# A nanobody against a tetratricopeptide repeat protein

The target is a tetratricopeptide repeat protein from *Rotaria sordida*, or possibly one domain of it.

Target sequence: MMYFNLARLYYRQENWTTALQIFQKSLNMVFEQDQQHPQLAEICNCLGLTYAHRKDCLKAEHYHRLDVEGAEKILPYDHPDLQRYQYQLEITLLQLNRIGIQHS

Starting nanobody: DVQLVESGGGSVQAGGSLRLSCAASGKTSSIRAMGWFRQAPGKEREGVAAGLTKNGKTYYADSVKGRFTVSLDNAENTVYLQMNSLKPEDTALYYCAAVEHYLGEFLKPRQYLYWGQGTQVTVSS

Backbone model:
């Protein structure tokens, strides 16, 4: 019921700047309440996707690593959400490799 | 974005002390963790010490506990590393790192988004 649904609306409208700002607000609120909240992985995933649309591949990688690592702590290895997060991280890493940016 | 600049590296004899500083600039109000990492030639980058900006909780690698102290000055957006009882094994390039959001593994380099250029610490026998 939170800023998360509003941010997704702007994301579907391809308003990346506004979506990013509101996803950040959503992440901050949930993070301050519970750093192990199940929604954190999905918010981080949406941030990763939004940063990728803004061509910020390093930040996209960062948030996709957070979504995978967060989900691995609470989801079974074959859960569809975890598999989706892992796939999106892989795409981001391939994009970074193609443009020659090293990642740690 | 956040920029990090380390200072305070140098050469010292074994048993000596050094104090490293890392100044953050840019959008620093969003930083929730800062840490120190090091990389010796031919080795992988490893976590040394880290701290949380909100509650000041600190974390240390076993190899430096009791010898190194990390501290954060939120008003100055600066993290420090006091290194006492230095050993030749502490010789490395020391990096400062920072991040907005983390999931609990504070000494892993991949948890951090922003990195400094590094400052060299050399400890001779």
């Amino acid at each position: 019921m939170m800023y998360f649904n509003l941010a997704r609306l702007y994301y579907r409208q391809e308003n990346w700047t506004t979506a990013l700002q509101i996803f950040q607000k959503s992440l901050n609120m949930v993070f301050e309440q519970d750093q192990q909240h199940p929604q954190l992985a999905e918010i981080c995933n949406c941030l990763g996707l939004t940063y990728a649309h803004r061509k910020d591949c390093l930040k996209a990688e960062h948030y996709h690593r957070l979504d995978v690592e967060g989900a691995e702590k609470i989801l079974p290895y074959d859960h569809p959400d975890l598999q989706r997060y892992q796939y999106q991280l892989e795409i981001t890493l391939l994009q970074l490799n193609r443009i020659g940016i090293q990642h740690s | 974005d956040v920029q990090l600049v380390e200072s305070g590296g140098g050469s010292v004899q074994a048993g000596g002390s050094l104090r490293l500083s890392c100044a953050a600039s840019g959008k620093t109000s969003s930083i929730r963790a800062m840490g120190w990492f090091r990389q010796a030639p031919g080795k992988e980058r490893e976590g040394v010490a880290a701290g949380l900006t909100k509650n000041g909780k600190t974390y240390y690698a076993d190899s430096v506990k009791g010898r190194f102290t990390v501290s954060l000055d939120n008003a100055e957006n600066t993290v420090y590393l006091q290194m006492n009882s230095l050993k030749p094994e502490d010789t490395a390039l020391y990096y400062c790192a920072a991040v907005e959001h983390y999931l609990g593994e504070f000494l892993k380099p991949r948890q951090y988004l922003y990195w400094g250029q590094g400052t060299q610490v050399t400890v001779s026998s």

The site is helical. It combines hydrophobic residues, including Leu27, Phe31, Leu58 and Leu66, with polar ones such as Gln24, Asn28 and His62 and the charged Lys59, Arg65, Glu69 and Lys73. Numbering is sequential along each chain and follows no antibody scheme.

The starting nanobody engages mainly through its CDR3 loop, using His101, Tyr102, Leu103, Gln111 and Leu113. Its Asp1 forms a salt bridge with target Lys59, while its Arg32 and Lys54 pair with target Glu32.

All structures and binding changes here are computational predictions, untested by experiment. Each trial modifies the current lead, the best nanobody so far, and is compared with it.

## 1. His101→Tyr and Arg110→Ile

With His101→Tyr and Arg110→Ile, both in CDR3, predicted affinity rises. Tyr101 gives up histidine's hydrogen bonds to target Asn28 and Tyr63 but lies against Leu27, Asn28 and Phe31. Arg110 only grazes target Glu69, whereas Ile110 rests against Arg65 and Glu69, probably exploiting their hydrocarbon stems. Either substitution could supply the gain, and both are carried forward.

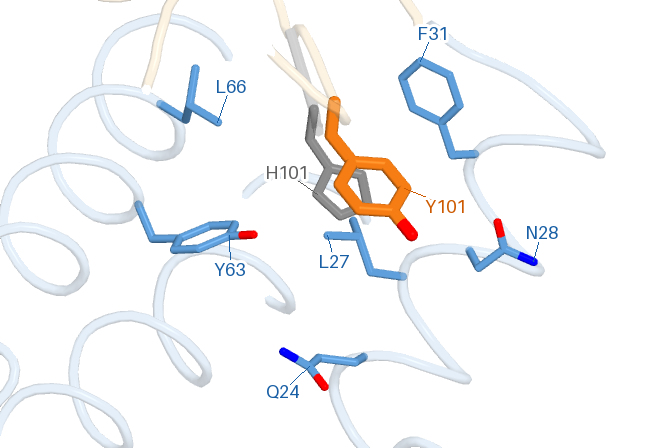
His101→Tyr near target Leu27, Asn28, Phe31 and Tyr63, with the old side chain gray, the new one orange and target residues blue. These views use one predicted model apiece and draw its polar contacts as dashes; the text counts only contacts that most of the models share.

## 2. Glu105→Tyr, Gln111→Gly and Leu113→Phe

Combining Glu105→Tyr, Gln111→Gly and Leu113→Phe in CDR3 improves predicted binding. Tyr105 replaces a weakly engaged acid near target Glu69 with a ring that covers Leu66, Glu69 and Lys73 and hydrogen-bonds to that lysine. Phe113 extends leucine's contact with target His62 to Leu58 and Lys59, while position 111 remains peripheral.

The pose shifts: binder Glu100 now pairs with target Lys59, binder Tyr101 meets target Gln24, and binder Asp1 and Arg32 lose their salt bridges. Broader aromatic packing plausibly helps, though no substitution is isolated. All three join the current lead.

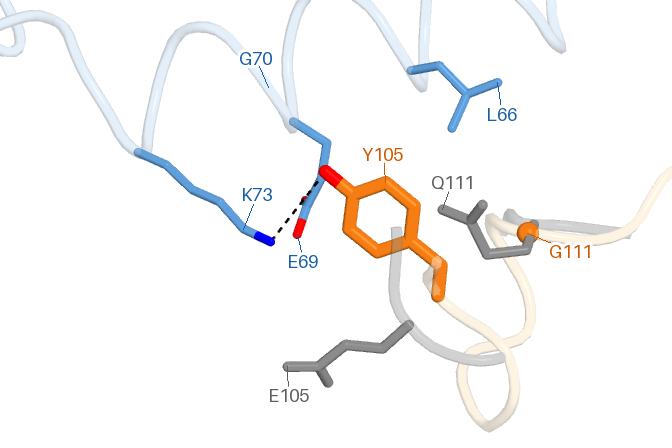
Glu105→Tyr and Gln111→Gly near target Leu66, Glu69 and Lys73, with the old binder laid onto the new pose.

## 3. Leu103→Tyr

Leu103→Tyr makes predicted affinity much lower. Leucine sits among the hydrophobic target residues Leu27, Phe31 and Leu66. Tyrosine leaves Phe31, reaches target Leu40, Cys44 and Gly70, and hydrogen-bonds to the backbone of Ala41. Meanwhile, binder Tyr105 loses its hydrogen bond to target Lys73. Accommodating the ring may cost more than its new contacts return, and leucine stays.

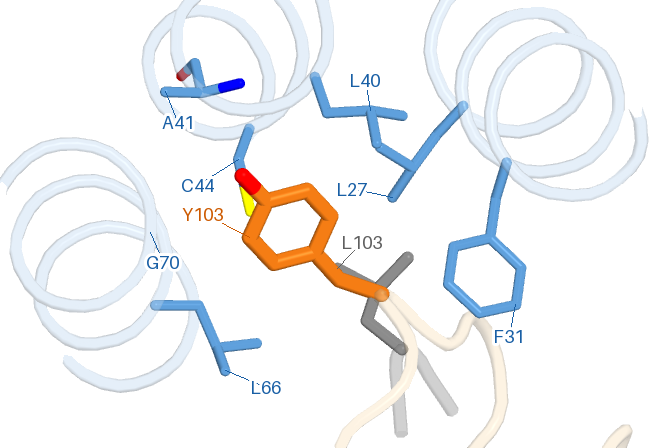
Leu103→Tyr among target Leu27, Phe31, Leu40, Ala41 and Leu66.

## 4. Tyr101→Phe, Ile110→Leu and Gly111→Ser

After Tyr101→Phe, Ile110→Leu and Gly111→Ser, computed binding goes down sharply. The substitutions remove a hydroxyl near target Gln24, move a branch point beside Arg65, Leu66 and Glu69, and add a side chain near His62. The variant cannot be placed reliably, so contacts cannot identify the cause. None is kept.

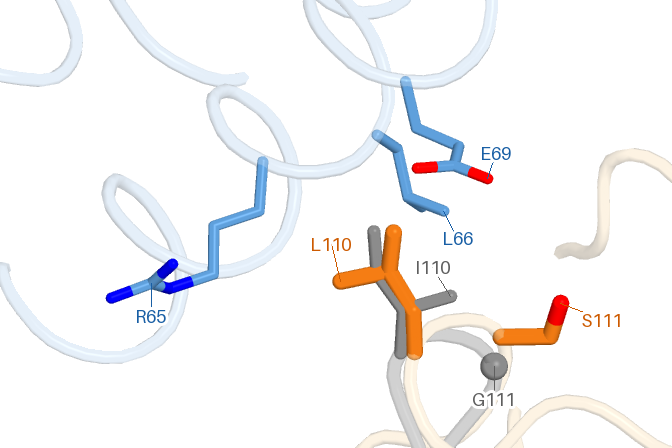
Ile110→Leu and Gly111→Ser near target Arg65, Leu66 and Glu69.

## 5. Tyr101→Arg and Leu103→Gln

Tyr101→Arg with Leu103→Gln greatly reduces predicted binding. A flexible cation replaces the ring against target Gln24, and an amide replaces the leucine on the hydrophobic patch. Burying polar groups without partners is costly, but with no dependable pose that explanation is tentative. The current lead stands.

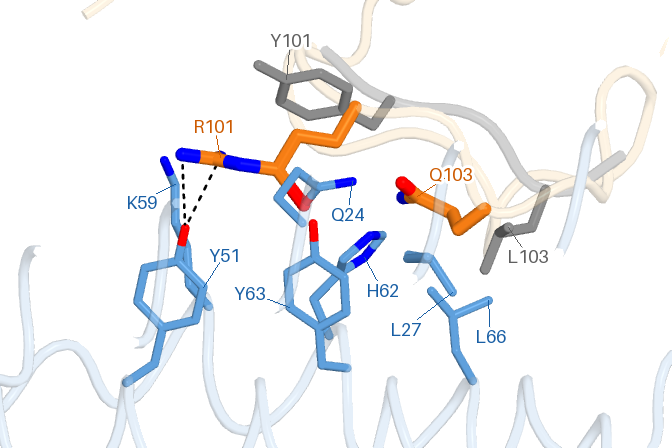
Leu103→Gln and Tyr101→Arg with target Gln24, Leu27, Tyr63 and Leu66.

## 6. Tyr101→Val, Tyr102→Asp and Tyr105→Gln

When Tyr101→Val, Tyr102→Asp and Tyr105→Gln are combined, predicted affinity falls steeply. In the current lead, these rings meet target Gln24, Phe31 and the Leu66–Lys73 stretch, respectively. No convincing complex emerges without them, which suggests that their surface matters collectively. All three tyrosines remain.

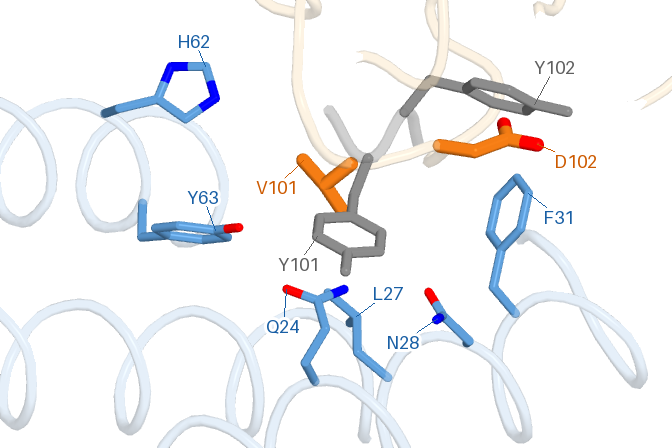
Tyr101→Val and Tyr102→Asp near target Gln24, Leu27, Asn28 and Phe31.

## 7. Tyr112→Phe and Tyr114→Thr

For Tyr112→Phe and Tyr114→Thr, late in CDR3, predicted affinity is far lower. The original tyrosines only brush target His62 and Lys59, respectively, and the variant's placement is uncertain, so contacts do not explain the loss. One or both may support the loop's shape. The pair is discarded.

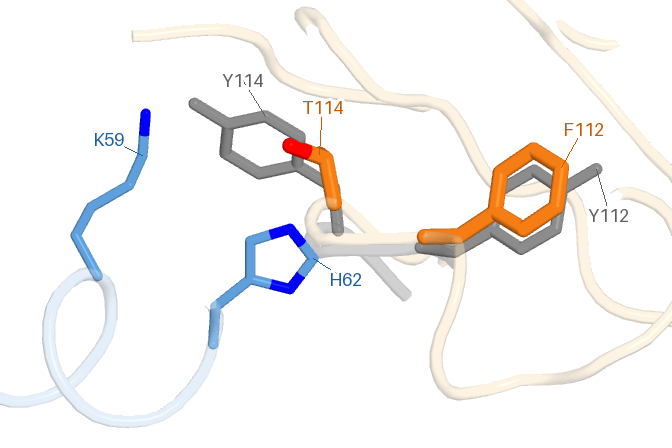
Tyr112→Phe and Tyr114→Thr beside target Lys59 and His62.

## 8. Glu100→Trp, Leu103→Val and Gly104→Val

Glu100→Trp, Leu103→Val and Gly104→Val together send computed binding far down. They remove the charge that pairs with target Lys59, shorten the side chain on the hydrophobic patch, and add bulk near target Phe31. Any of these could be harmful, and there is no trustworthy pose to distinguish them. None is retained.

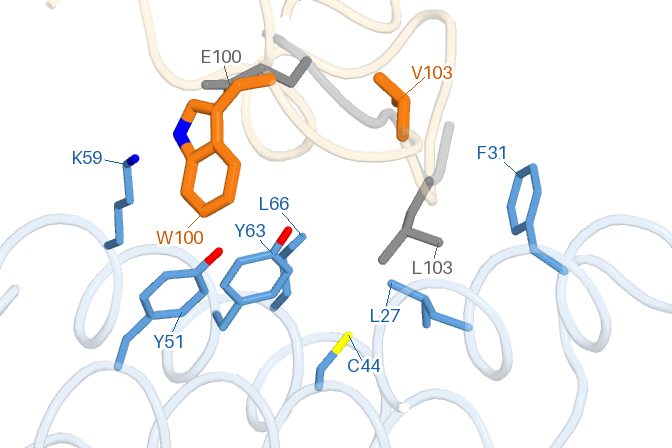
Leu103→Val and Glu100→Trp with target Leu27, Phe31, Lys59 and Leu66.

## 9. Arg32→Lys

With Arg32→Lys alone, in CDR1, predicted affinity is higher. By this stage arginine merely skims target Asn28, and lysine makes no persistent contact, so the interface offers no clear explanation. The smaller cation may fit better within the nanobody. Lys32 enters the current lead.

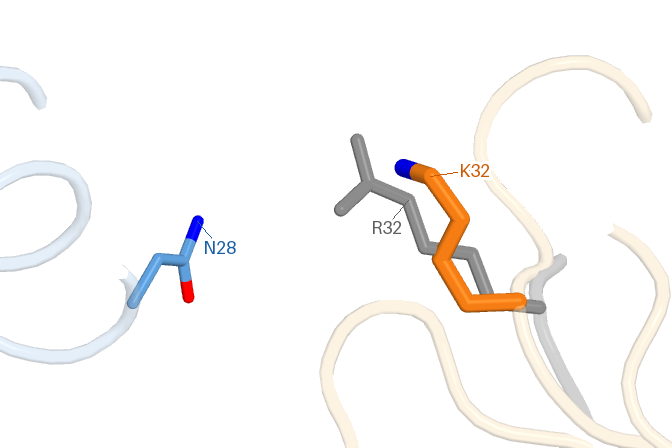
Arg32→Lys near target Asn28.

## 10. Tyr101→Arg and Gly104→Leu

Pairing Tyr101→Arg with Gly104→Leu leaves predicted binding severely reduced. The ring against target Gln24 is gone, the glycine near target Phe31 acquires a bulky side chain, and the pose is unresolved. Lost packing or restricted backbone freedom could be responsible. Neither substitution is adopted.

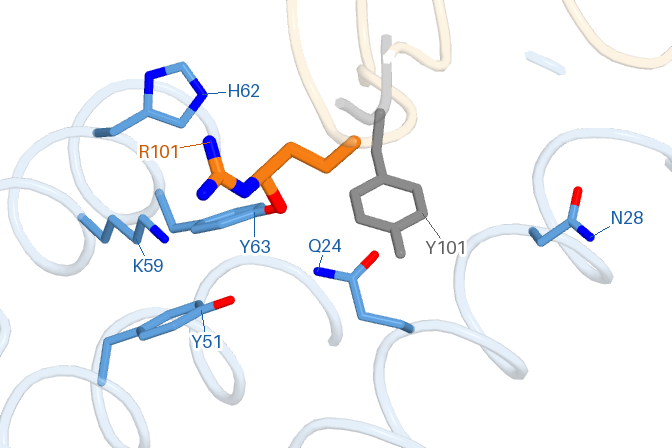
Tyr101→Arg with target Gln24, Asn28, Lys59 and Tyr63.

## 11. Tyr102→Asp and Gly111→Ile

Following Tyr102→Asp and Gly111→Ile, predicted affinity falls a long way. Aspartate is a poor substitute for a ring against target Phe31 and might be repelled by neighbouring Glu32. Isoleucine could crowd the loop near target His62. Both ideas are conjectural without a reliable pose, and the current lead is retained.

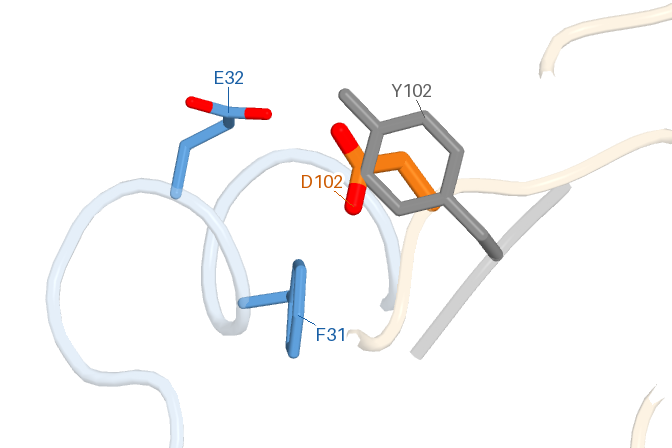
Tyr102→Asp near target Phe31 and Glu32, with the variant laid onto the earlier design's pose.

## 12. Ile31→Leu and Ile110→Ser

With Ile31→Leu in CDR1 and Ile110→Ser in CDR3, computed binding goes down markedly. Position 31 has no lasting target contact in either form. Ser110 hydrogen-bonds to target Glu69 but forfeits isoleucine's packing on Arg65, Leu66 and Glu69.

The nanobody shifts, restoring its Lys54 salt bridge to target Glu32 while drawing its Leu103 off target Leu27 and Phe31. Lost nonpolar contact seems the likelier cause, although an internal effect of Leu31 is possible. Both substitutions are dropped.

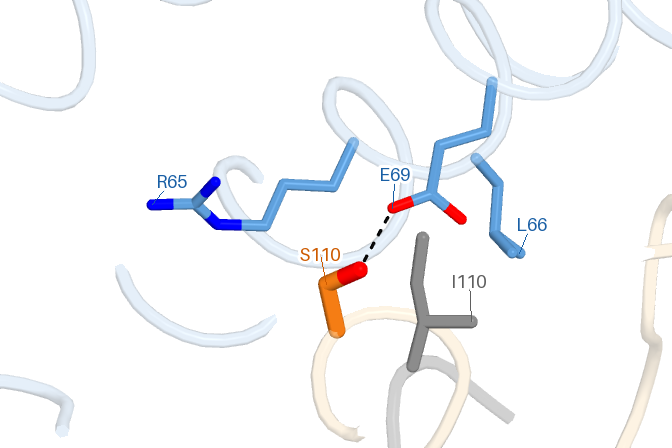
Ile110→Ser beside target Arg65, Leu66 and Glu69.

## 13. Tyr101→Phe and Ile110→Val

Tyr101→Phe and Ile110→Val leave predicted binding essentially unchanged. Phe101 still meets target Gln24, and Val110, branched at the same carbon as isoleucine, preserves the contacts with target Arg65, Leu66 and Glu69. Binder Lys108 also gains a salt bridge to that glutamate. The hydroxyl at 101 appears dispensable, which points toward Leu110 or Ser111 as the difficulty in trial 4. The current lead stays as it is.

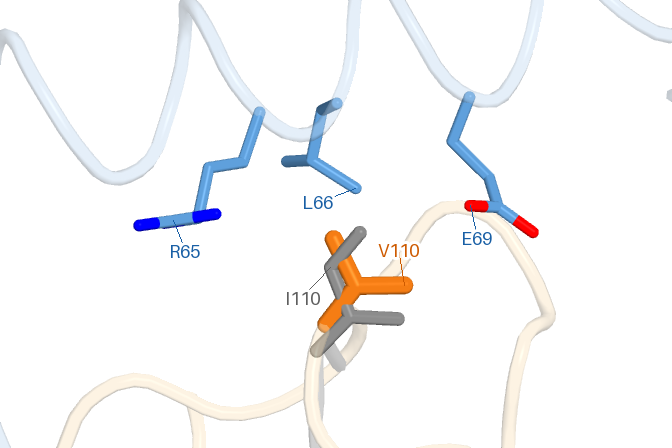
Ile110→Val beside target Arg65, Leu66 and Glu69.

## 14. Tyr102→Gln, Tyr105→Ser and Tyr112→Trp

The set Tyr102→Gln, Tyr105→Ser and Tyr112→Trp gives much lower predicted affinity. Smaller polar groups replace the rings on target Phe31 and along Leu66, Glu69 and Lys73, and no credible arrangement is found. As in trial 6, lost aromatic surface is plausible, though the larger residue at 112 may contribute. The set is rejected.

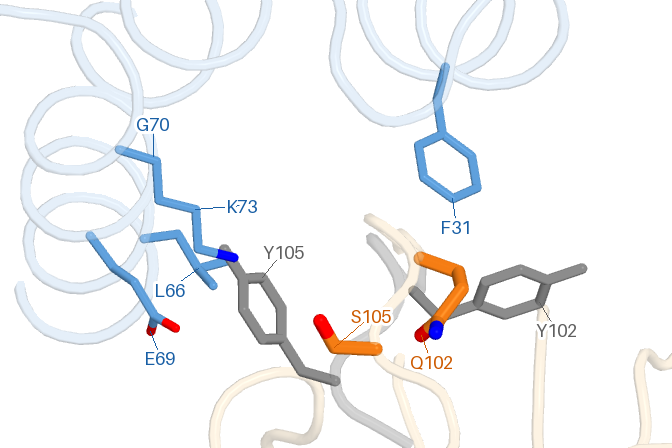
Tyr105→Ser and Tyr102→Gln with target Phe31, Leu66, Glu69 and Lys73.

## 15. Gly104→Thr

Gly104→Thr by itself strongly reduces predicted binding. Glycine makes only glancing contact with target Phe31, yet replacing it leaves the complex ill defined. The loop probably needs glycine's small size or its access to unusual backbone angles, which would also fit trials 8 and 10. Gly104 stays.

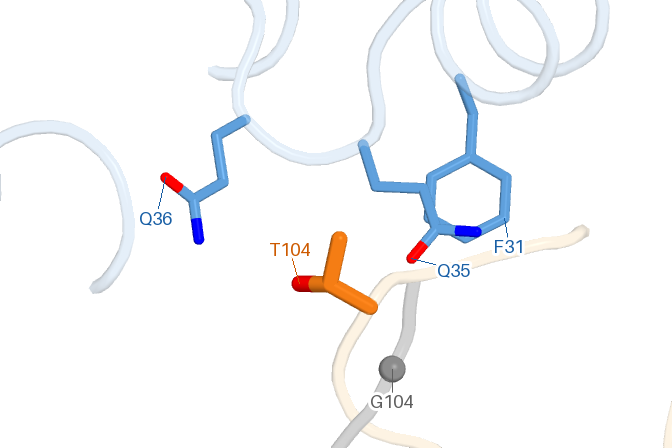
Gly104→Thr near target Phe31, Gln35 and Gln36.

## 16. Leu103→Met

On making Leu103→Met, predicted affinity falls sharply. Methionine trades leucine's contacts with target Leu27 and Phe31 for Leu40, Cys44 and Leu66. Like tyrosine in trial 3, it reaches other residues at the expense of Phe31. Hydrophobicity alone therefore seems insufficient, and leucine's branched shape may matter. Leucine is kept.

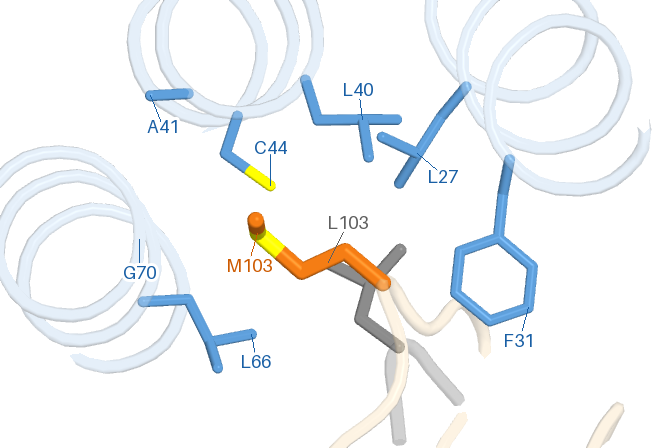
Leu103→Met among target Leu27, Phe31, Leu40, Cys44 and Leu66.

## 17. Glu100→Gln

With Glu100→Gln, computed binding goes down steeply. The side chain keeps nearly the same shape, but its salt bridge with target Lys59 becomes a hydrogen bond from a neutral amide. No other contact change is evident, suggesting that the charge itself is important. Glutamate remains.

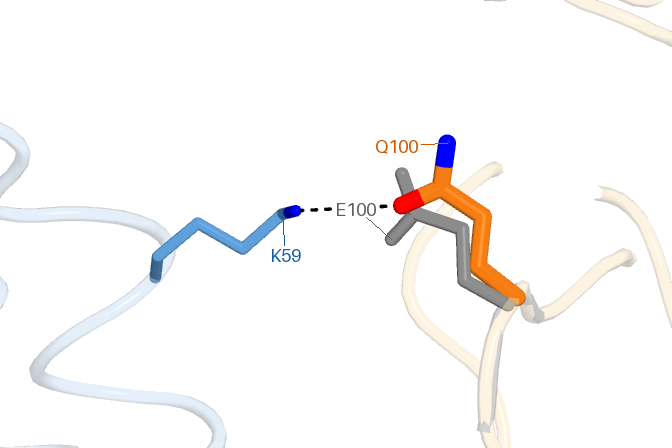
Glu100→Gln beside target Lys59.

## 18. Leu103→Ile, Gly104→Ile and Tyr112→Asn

For Leu103→Ile, Gly104→Ile and Tyr112→Asn, predicted binding is greatly reduced. The branching changes against target Leu27 and Phe31, a ring near target His62 disappears, and no pose is well supported. Given trial 15, losing glycine could suffice, so isoleucine at 103 cannot be judged separately. None is carried forward.

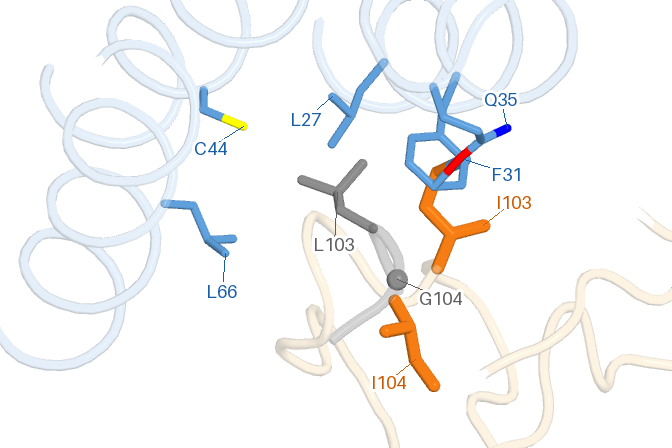
Leu103→Ile and Gly104→Ile with target Leu27, Phe31, Gln35 and Leu66.

## 19. Tyr105→Gly and Ile110→Ser

After Tyr105→Gly and Ile110→Ser, predicted affinity is far lower. Gly105 scarcely reaches target Lys73, and Ser110 offers a hydrogen bond to target Glu69 in place of packing. The pose shifts as in trial 12, with binder Leu103 leaving target Leu27 and Phe31. Both variants contain Ser110, hinting that packing at 110 helps position the whole loop. Neither substitution is kept.

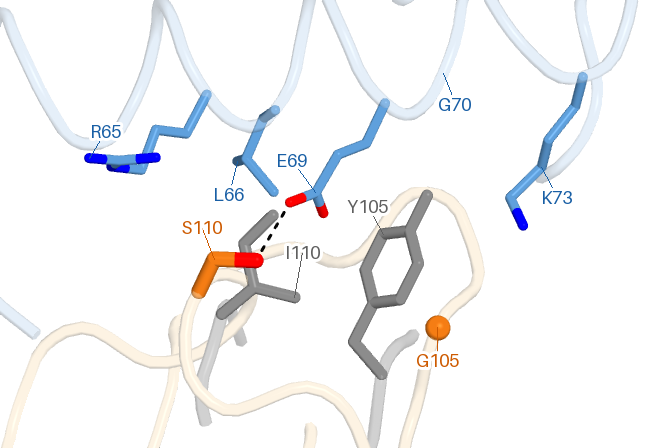
Ile110→Ser and Tyr105→Gly near target Arg65, Leu66, Glu69 and Lys73.

## The resulting design

The best design is the lead from trial 9, with predicted affinity far higher than the start and a confidently modelled interface. It carries Arg32→Lys, His101→Tyr, Glu105→Tyr, Arg110→Ile, Gln111→Gly and Leu113→Phe.

Final nanobody: DVQLVESGGGSVQAGGSLRLSCAASGKTSSIKAMGWFRQAPGKEREGVAAGLTKNGKTYYADSVKGRFTVSLDNAENTVYLQMNSLKPEDTALYYCAAVEYYLGYFLKPIGYFYWGQGTQVTVSS

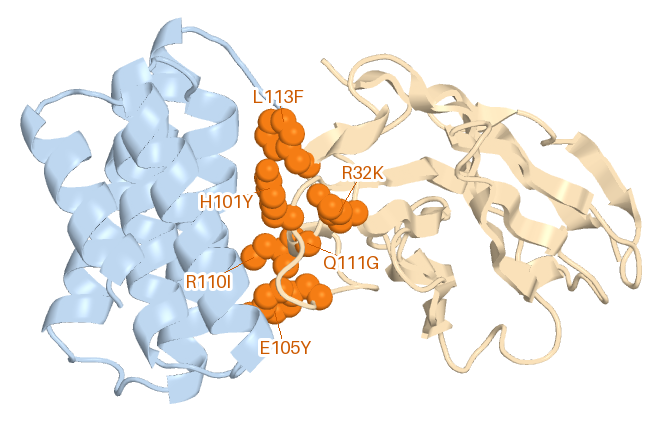
The final complex, with the target pale blue, the binder pale orange and side chains that differ from the start as orange spheres.

## What this target wants from a binder

The predictions favor a CDR3 that spreads aromatic and branched side chains across the helices and supplies a negative charge for target Lys59. Single substitutions give the clearest evidence: binder Glu100 for that salt bridge, Leu103 against target Leu27 and Phe31, and Gly104, probably for loop geometry. Lysine is also preferred to arginine at binder position 32, for reasons the contacts leave open.

Combined substitutions support, less directly, tyrosine or phenylalanine at binder position 101 against target Gln24, Tyr102 against target Phe31, Tyr105 along target Leu66, Glu69 and Lys73, and Phe113 over target Leu58, Lys59 and His62. Binder position 110 suits isoleucine or valine, even though its target partners include the charged Arg65 and Glu69.

The predictions disfavor neutralizing Glu100, lengthening Leu103, adding bulk at Gly104, and exchanging packing side chains for small polar ones. Binder Gly111, Tyr112 and Tyr114 also warrant caution despite their slight contacts, although none is tested alone. At this site, a new hydrogen bond appears to be poor compensation for lost, well-fitted packing.